The target is a bacterial translation elongation factor-like protein.

Target sequence: MEIFLGKIKNFYAHIPAIIVELEENLKIGDKIVVKKKNGEERFKQVVESMEIERKKIQEAKAGSEVAILVIGKAKKDDLVYKIIE

Starting antibody Fv, each chain numbered sequentially: VH: EVQLQESGPSLVKPSQTLSLTCSVTGDSSNGFAWSWIRKFPGNKLEYMGYIADFGRTGYHPSLKSRISITRDTSKNQHYLQLSSVTTEDTATYYCANFMRDYWGEGTLVTVSA VL: DIVLTQSPATLSVTPGDSVSLSCRASQSVDDQLHWYQQKSHESPRLLIKYASTLMSGIPSRFSGSGSGTDFTLSINSVETEDFGMYFCQQDDSENLTFGGGTKLEIK

The predicted pose of the binder on its target:
């Protein structure tokens, strides 16, 4: 089951990392999937590192703007979902 | 307001190691990823590399054998070391956070005998 | 590395003129192309993200367009504070790169 987390606000390919304004809670260890706007999957991963307001955190609440280290290439306005199994 | 300030020697001799410190002050000083960039005479900008969570680093391939970026989170400082410098390493060095659009003021380092 | 080629290298104008600065990428960078201004003795200042998104606090006389390989920064009615260097920058690969810059100077 996939729960929508938000759109990618920024992508920094050189790190790589994404910025997302969360619509749902997210914690270290959650699984996410990044999809193109058309729904095509780019990649899946476990969240291993994220940051709010330049601070590393373990859990982010809905409404937060978070930075997430990612394993793959993404693009601004891609869709991010939390995977619940 | 977050401020970034580079510090270190302004003159380094060839074959030595260039060592610079980026000091971060303000209410959000422990950022996700910190980068080093340099501007050569003639206005060419070169991205050098970054350091992020868990000490994860990425370096430009042309510098990989000579560069080390480290951090001390207790001091809100990030460090650049560039070994075996030549006159071609003369540049203004900036620390930056691209994700938050923070840039230091830059510091000129001249490599000369 | 993705090479960004900016033209012209120097653009001499009178305040009030409108100008366009070109940036061409050696391969597609989609919309991962950003524009910076750098005045003498200052740090770079981000003007435009993602080809066309104007940053908060940047005057509306600045605009950006393009995608893929061909990008343009436009300044409608140049003001005296606009003189300086302009750089494009891509972040579509592991090796972030900048263009060689365009110097905007008073005629």
């Amino acid at each position: 089951m996939e729960i929508f987390l938000g759109k990618i606000k920024n992508f920094y390919a050189h790190i790589p990392a994404i910025i997302v304004e969360l619509e749902e809670n997210l914690k270290i260890g959650d699984k996410i999937v990044v999809k193109k706007k058309n729904g095509e999957e780019r990649f899946k991963q476990v969240v291993e590192s994220m940051e709010i307001e330049r601070k590393k955190i373990q859990e982010a609440k809905a409404g937060s703007e978070v930075a997430i280290l990612v394993i793959g290439k993404a693009k601004k306005d891609d869709l991010v979902y939390k995977i619940i199994e | 307001e977050v401020q970034l300030q580079e510090s270190g020697p302004s003159l380094v001799k060839p074959s030595q190691t260039l060592s610079l410190t980026c000091s971060v002050t303000g209410d959000s000083s422990n950022g996700f990823a910190w980068s080093w960039i340099r501007k050569f005479p003639g206005n060419k900008l070169e991205y050098m590399g970054y350091i992020a969570d868990f000490g994860r680093t990425g370096y430009h391939p042309s510098l990989k054998s000579r560069i080390s970026i480290t951090r001390d989170t207790s001091k809100n400082q990030h460090y650049l070391q560039l070994s075996s410098v030549t006159t071609e390493d003369t540049a203004t060095y900036y620390c930056a956070n691209f994700m938050r659009d923070y840039w230091g003021e830059g510091t000129l380092v001249t490599v000369s005998a | 590395d993705i090479v960004l080629t900016q033209s012209p290298a120097t653009l001499s104008v009178t305040p009030g003129d409108s100008v366009s600065l070109s940036c061409r990428a050696s391969q597609s960078v989609d919309d991962q192309l950003h524009w910076y201004q750098q005045k003498s003795h200052e740090s770079p200042r981000l003007l435009i993200k993602y080809a066309s998104t104007l940053m908060s606090g940047i005057p509306s006389r600045f605009s950006g367009s393009g995608s893929g390989t061909d990008f343009t920064l436009s300044i409608n009615s140049v003001e005296t504070e606009d003189f300086g260097m302009y750089f494009c920058q891509q972040d579509d690969s592991e090796n972030l790169t900048f263009g060689g810059g365009t110097k905007l100077e008073i005629k």

All structures and changes in binding described here are computed predictions, unconfirmed by experiment.

## Candidate 1

The edit is heavy-chain tyrosine 50 to threonine. The tyrosine lies against target His14 and Ile15 and hydrogen-bonds to the Ile15 backbone. The change is predicted to stabilize the complex, and this candidate becomes the template for further edits.

Thr50 touches only target His14. Elsewhere, heavy-chain Ser29 gains contacts with target Arg54 and Lys55, and heavy-chain Asp53 forms a salt bridge with target Lys56. These distant gains may outweigh the local loss.

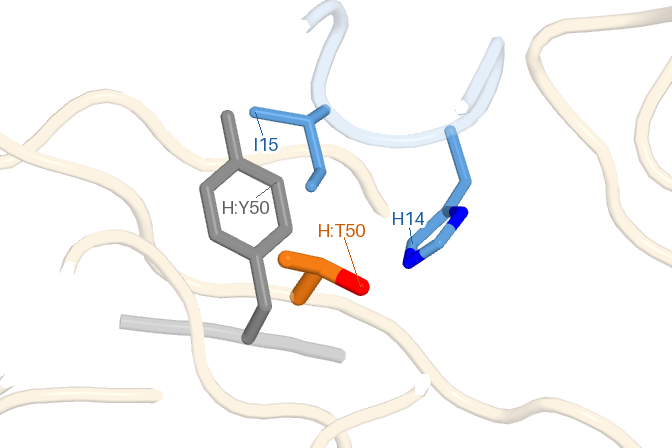
Heavy-chain tyrosine 50 to threonine, with the old side chain in gray, the new one in orange, and target His14 and Ile15 in blue. Only one of the repeated predictions is pictured each time, with dashes for its possible hydrogen bonds; only those that persist from model to model count as bonds in the text.

## Candidate 2

The edits are heavy-chain serine 29 to glycine, heavy-chain phenylalanine 32 to isoleucine and light-chain aspartate 92 to threonine. On the target, the serine bonds to the backbone of Arg54 and Lys55, the phenylalanine covers Ala17, Ser49 to Glu51 and Ala67 to Leu69, and the aspartate pairs with Lys73. Together they are predicted to be harmless but no improvement, so the template stays.

Gly29 and Thr92 make no lasting contact, while Ile32 retains target Glu51, Ala67 and Leu69. A smaller hydrophobic residue may preserve enough of this patch.

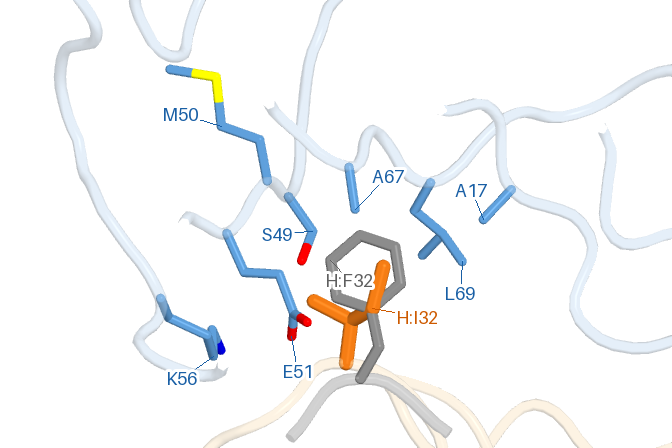
Heavy-chain phenylalanine 32 to isoleucine, near target Ala17, Glu51, Ala67 and Leu69.

## Candidate 3

Heavy-chain threonine 50 to isoleucine replaces a CDR-H2 residue that touches target His14. Predicted stability is essentially unchanged, and the edit is not kept.

Ile50 also reaches target Ile15, but this added nonpolar contact appears to be worth little.

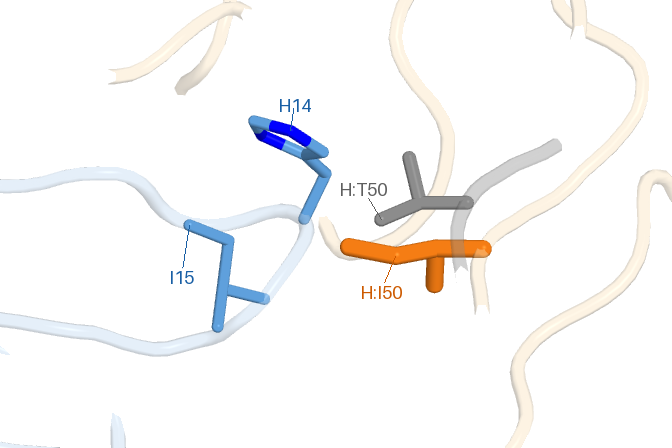
Heavy-chain threonine 50 to isoleucine, beside target His14 and Ile15.

## Candidate 4

Two heavy-chain edits are combined, serine 35 to arginine and threonine 50 to serine. Ser35 grazes target His14, and Thr50 rests against it. The pair is predicted to destabilize the complex severely and is discarded.

No reliable pose emerges, so contacts cannot explain the result. One possibility is that the long, charged arginine finds no room near target His14.

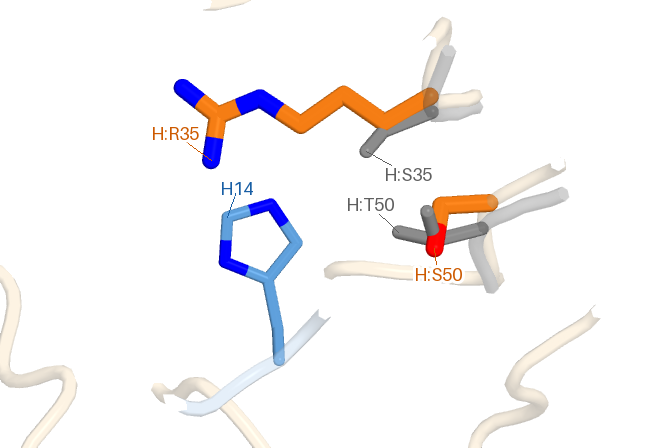
Heavy-chain serine 35 to arginine and threonine 50 to serine, overlaid on the template's pose beside target His14.

## Candidate 5

This candidate carries heavy-chain serine 29 to alanine, heavy-chain tyrosine 102 to phenylalanine and light-chain leucine 96 to serine. Ser29 bonds to the target backbone at Arg54 and Lys55, Tyr102 bonds to and leans on target Arg54, and Leu96 contacts target His14. The set is predicted to be harmless, and the template is unchanged.

Ala29 loses its hold and Ser96 only brushes target His14, while Phe102 stays against target Arg54. The lost contacts seem dispensable here.

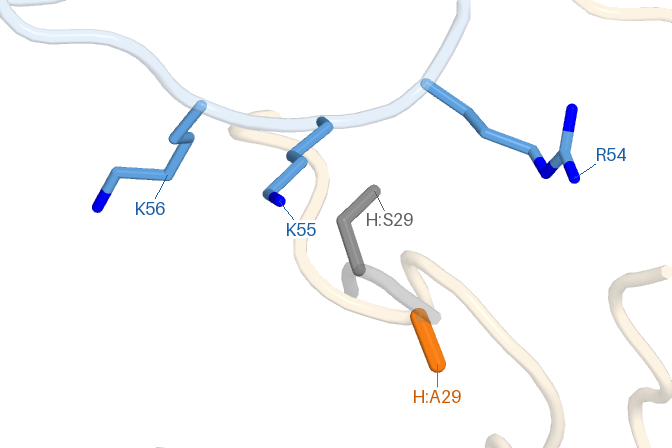
Heavy-chain serine 29 to alanine, near target Arg54, Lys55 and Lys56.

## Candidate 6

The edits, both in heavy-chain CDR-H1, are serine 28 to glycine and asparagine 30 to aspartate. Ser28 has no persistent target contact, and Asn30 lightly touches target Lys56. The pair is predicted to be helpful and joins Thr50 in the new template.

Asp30 hydrogen-bonds to the target Lys56 backbone and Gly28 skims target Arg54 and Lys55, although heavy-chain Ser29 loses contacts. Negative charge probably suits this basic loop, and glycine may let CDR-H1 adjust, but the two effects cannot be separated.

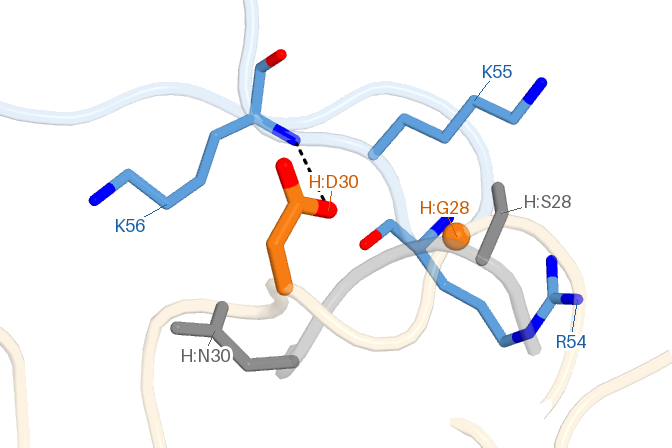
Heavy-chain serine 28 to glycine and asparagine 30 to aspartate, with target Arg54, Lys55 and Lys56.

## Candidate 7

Heavy-chain alanine 33 to arginine is paired with light-chain tyrosine 50 to leucine. The alanine touches target Ile15, while the tyrosine contacts target Asn10 and Lys76 and bonds to the target Phe11 backbone. A large destabilization is predicted, and neither edit is kept.

Arg33 still touches target Ile15, Leu50 keeps only target Asn10, and heavy-chain Phe32 slips off target Ala17, Ser49 and Met50. Crowding by arginine, loss of the tyrosine's contacts, or both could be responsible.

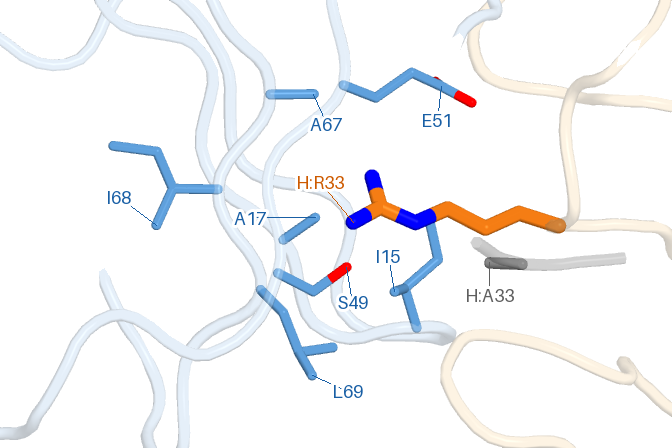
Heavy-chain alanine 33 to arginine, near target Ile15, Ala17, Ser49 and Leu69.

## Candidate 8

The edits are heavy-chain arginine 56 to valine and light-chain aspartate 91 to serine. Arg56 lies on target Leu69 and bonds to the target Val70 backbone. Asp91 sits against target Tyr12, Ala13 and His14, hydrogen-bonding to the backbone of the latter two and to the histidine side chain. The combination is predicted to be very harmful and is dropped.

Val56 merely grazes target Ile15, as Ser91 does target Ala13. Both shorter side chains give up hydrogen bonds, and either loss could contribute.

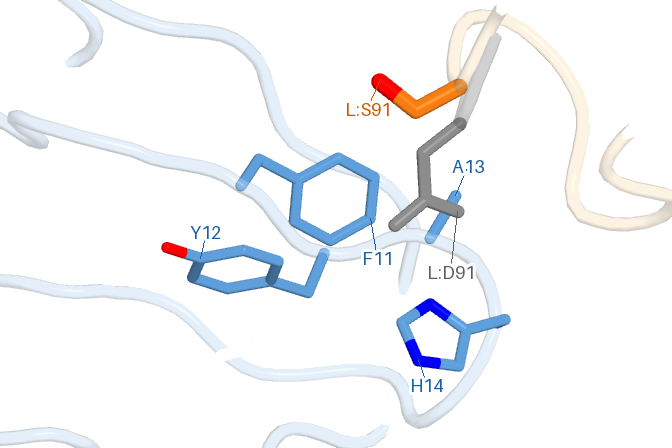
Light-chain aspartate 91 to serine, with target Phe11, Tyr12, Ala13 and His14.

## Candidate 9

Heavy-chain threonine 50 to tyrosine restores the starting residue where threonine touches target His14. The reversal is predicted to destabilize the complex strongly, so the template keeps Thr50.

Tyr50 regains its contact and backbone hydrogen bond with target Ile15. However, heavy-chain Phe32, Phe54 and Arg100 lose interactions with target Ser49, Glu48 and Glu51, respectively. In this background, the large ring may shift the antibody at the expense of other contacts.

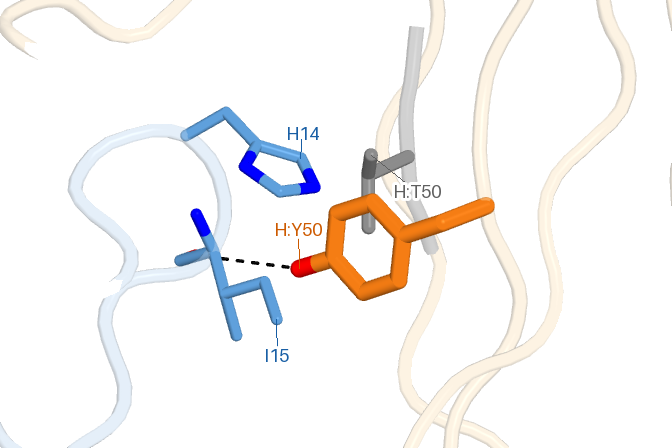
Heavy-chain threonine 50 to tyrosine, beside target His14 and Ile15.

## Candidate 10

Light-chain aspartate 91 to glutamate lengthens the CDR-L3 acid that hydrogen-bonds to target Ala13 and His14. The edit is predicted to be harmless, without benefit, and is not adopted.

Glu91 reproduces the side-chain hydrogen bonds, suggesting that the carboxylate matters more than its exact reach.

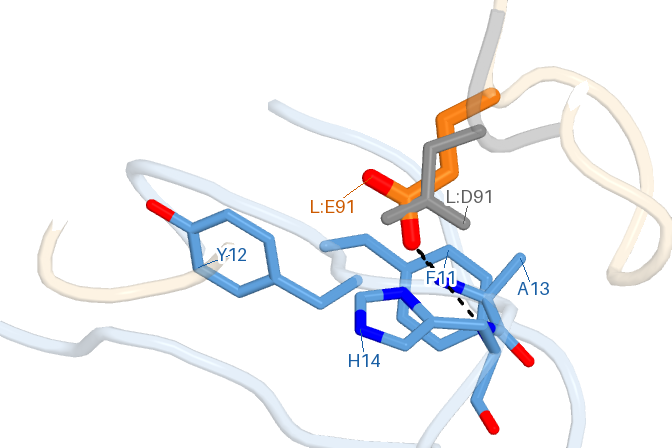
Light-chain aspartate 91 to glutamate, with target Phe11 through His14.

## Candidate 11

The edits are heavy-chain glycine 31 to asparagine, heavy-chain phenylalanine 32 to arginine and light-chain glutamate 94 to aspartate. Gly31 shares a backbone hydrogen bond with target Arg54, Phe32 covers the patch around target Ala67, and Glu94 brushes target Ala13 and His14. The set is predicted to be highly harmful, and the template stands.

Asn31 disengages, while Asp94 remains marginal. Arg32 touches target Ile15 and forms a salt bridge with target Glu51 but leaves the rest of the patch. The ion pair probably cannot replace the lost packing and backbone bond.

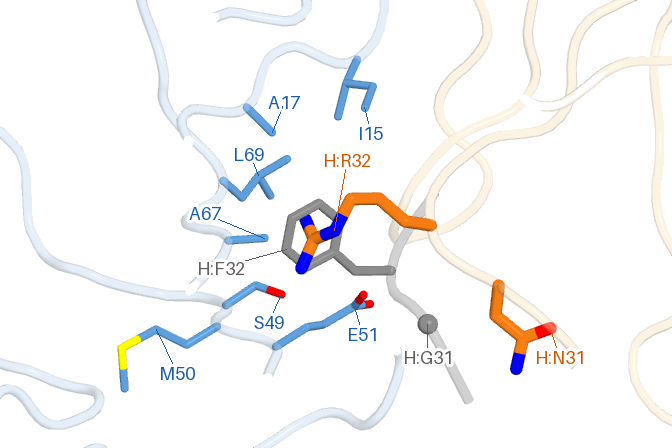
Heavy-chain phenylalanine 32 to arginine and glycine 31 to asparagine, near target Ile15, Glu51, Ala67 and Leu69.

## Candidate 12

Heavy-chain methionine 99 to valine alters a CDR-H3 residue that contacts target Tyr12, Ile15 and Ala67. It is predicted to destabilize the complex and is not kept.

Val99 touches only target Tyr12. The branched side chain is probably too short to span this hydrophobic surface.

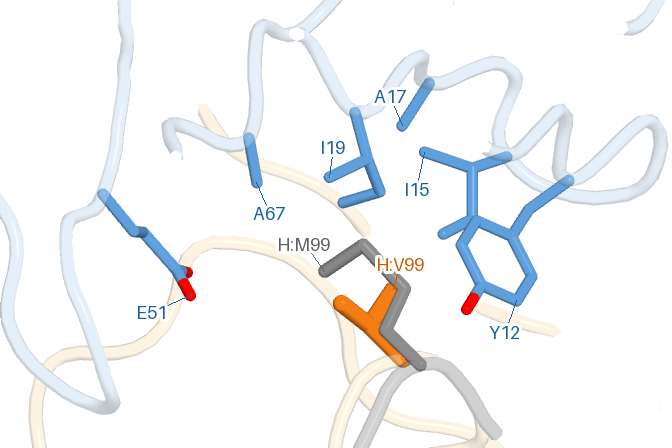
Heavy-chain methionine 99 to valine, near target Tyr12, Ile15 and Ala67.

## Candidate 13

The heavy-chain edits are aspartate 30 to tyrosine, arginine 56 to aspartate and methionine 99 to tryptophan. On the target, the original aspartate bonds to the Lys56 backbone, the arginine engages Leu69 and Val70, and the methionine touches Tyr12, Ile15 and Ala67. Severe destabilization is predicted, and all three are discarded.

The antibody cannot be placed with confidence, leaving its new contacts unknown. The altered charges and the bulk of tryptophan are all plausible causes.

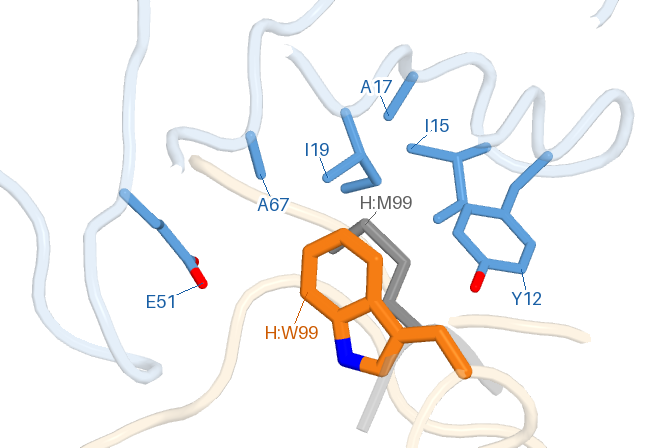
Heavy-chain methionine 99 to tryptophan, near target Tyr12, Ile15, Glu51 and Ala67.

## Candidate 14

The edit is heavy-chain aspartate 27 to histidine. Asp27 forms a salt bridge with target Lys55 and bonds through its backbone to target Arg54. The predicted effect is neutral, and the template keeps aspartate.

His27 rests against target Lys55 and hydrogen-bonds to the target Glu53 backbone, which may offset the lost ion pair.

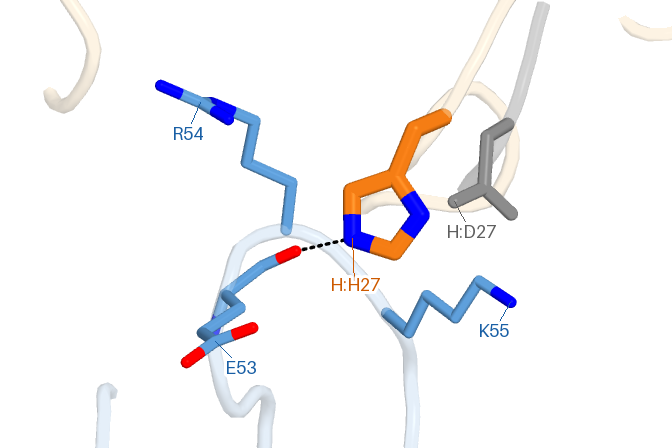
Heavy-chain aspartate 27 to histidine, with target Glu53, Arg54 and Lys55.

## Candidate 15

Heavy-chain glycine 28 to serine accompanies light-chain aspartate 91 to serine. Gly28 skims target Arg54 and Lys55, and Asp91 holds the target segment from Tyr12 to His14. The pair is predicted to be very harmful and is not carried forward.

Ser28 gains a hydrogen bond to the target Arg54 backbone, but Ser91 retains only a faint contact with target Ala13. As candidate 8 shares this edit and fares similarly, the missing carboxylate is the likelier cause, though it is never tested alone.

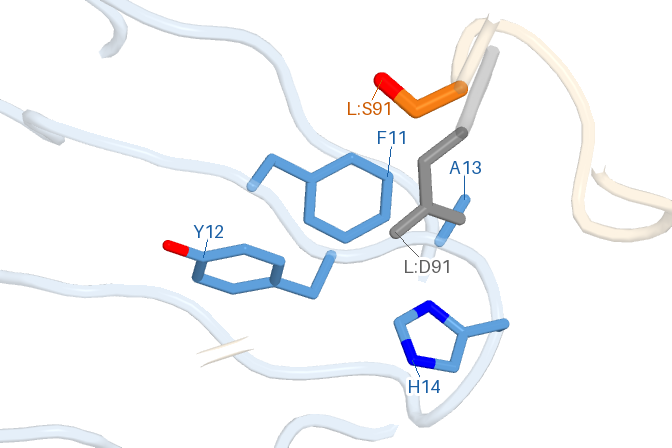
Light-chain aspartate 91 to serine, beside target Phe11 through His14.

## Candidate 16

The heavy-chain edits are threonine 50 to tyrosine, methionine 99 to tyrosine and arginine 100 to leucine. Thr50 touches target His14, and Met99 contacts target Tyr12, Ile15 and Ala67. Arg100 pairs with target Glu51 and lies along target Glu53 and Arg54. The combination is predicted to stabilize the complex and becomes the template.

Tyr50 again bonds to the target Ile15 backbone. Tyr99 contacts target Tyr12, Arg54 and Ala67 and hydrogen-bonds to target Glu51, while Leu100 makes no lasting contact. Because Tyr50 alone is predicted to be very harmful in candidate 9, the CDR-H3 edits appear to compensate for or accommodate it. The new ring at 99 and the removal of positive charge near target Arg54 may both help.

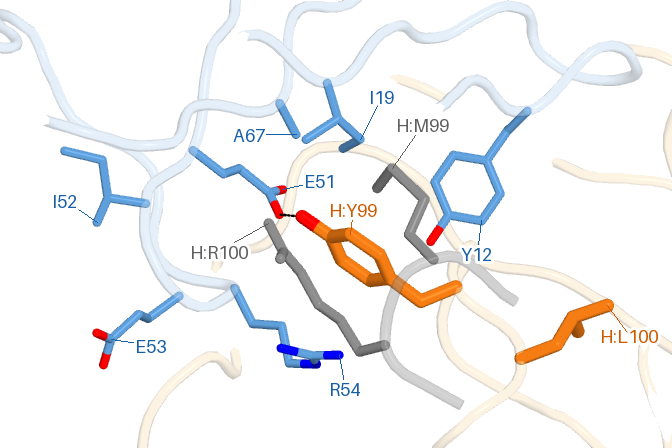
Heavy-chain methionine 99 to tyrosine and arginine 100 to leucine, near target Tyr12, Glu51, Arg54 and Ala67.

## Final design and target preferences

Candidate 16 is the best design and is predicted to form a far more stable complex than the starting antibody. Its net edits, all heavy-chain, are serine 28 to glycine, asparagine 30 to aspartate, methionine 99 to tyrosine and arginine 100 to leucine.

Final sequence: VH: EVQLQESGPSLVKPSQTLSLTCSVTGDGSDGFAWSWIRKFPGNKLEYMGYIADFGRTGYHPSLKSRISITRDTSKNQHYLQLSSVTTEDTATYYCANFYLDYWGEGTLVTVSA VL: DIVLTQSPATLSVTPGDSVSLSCRASQSVDDQLHWYQQKSHESPRLLIKYASTLMSGIPSRFSGSGSGTDFTLSINSVETEDFGMYFCQQDDSENLTFGGGTKLEIK

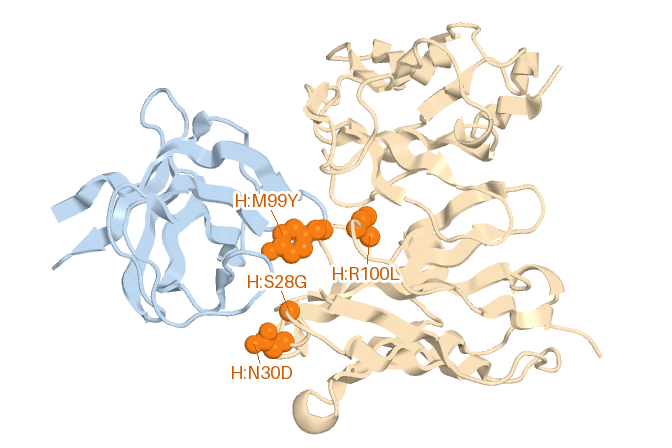
The final complex, with the target in pale blue, the antibody in pale orange and side chains that differ from the start as orange spheres.

The predictions favor a carboxylate at light-chain position 91, either aspartate or glutamate, to hydrogen-bond with target Ala13 and His14. They favor a hydrophobic residue at heavy-chain position 32, over the target strands bearing Glu51, Ala67 and Leu69. Heavy-chain position 99 is best served by a side chain spanning target Tyr12 and Ala67, as methionine and tyrosine do.

Near the basic target loop from Arg54 to Lys56, the favored heavy-chain combinations are Gly28 with Asp30 and Tyr99 with Leu100. Heavy-chain position 50 depends on context: threonine or isoleucine suits the original CDR-H3, whereas tyrosine is favored only alongside the edited one.

The predictions argue against shortening heavy-chain residue 99 to valine. Less certainly, since the evidence comes from combined edits, they also disfavor removing the acid at light-chain position 91 and placing arginine at heavy-chain position 32, 33 or 35.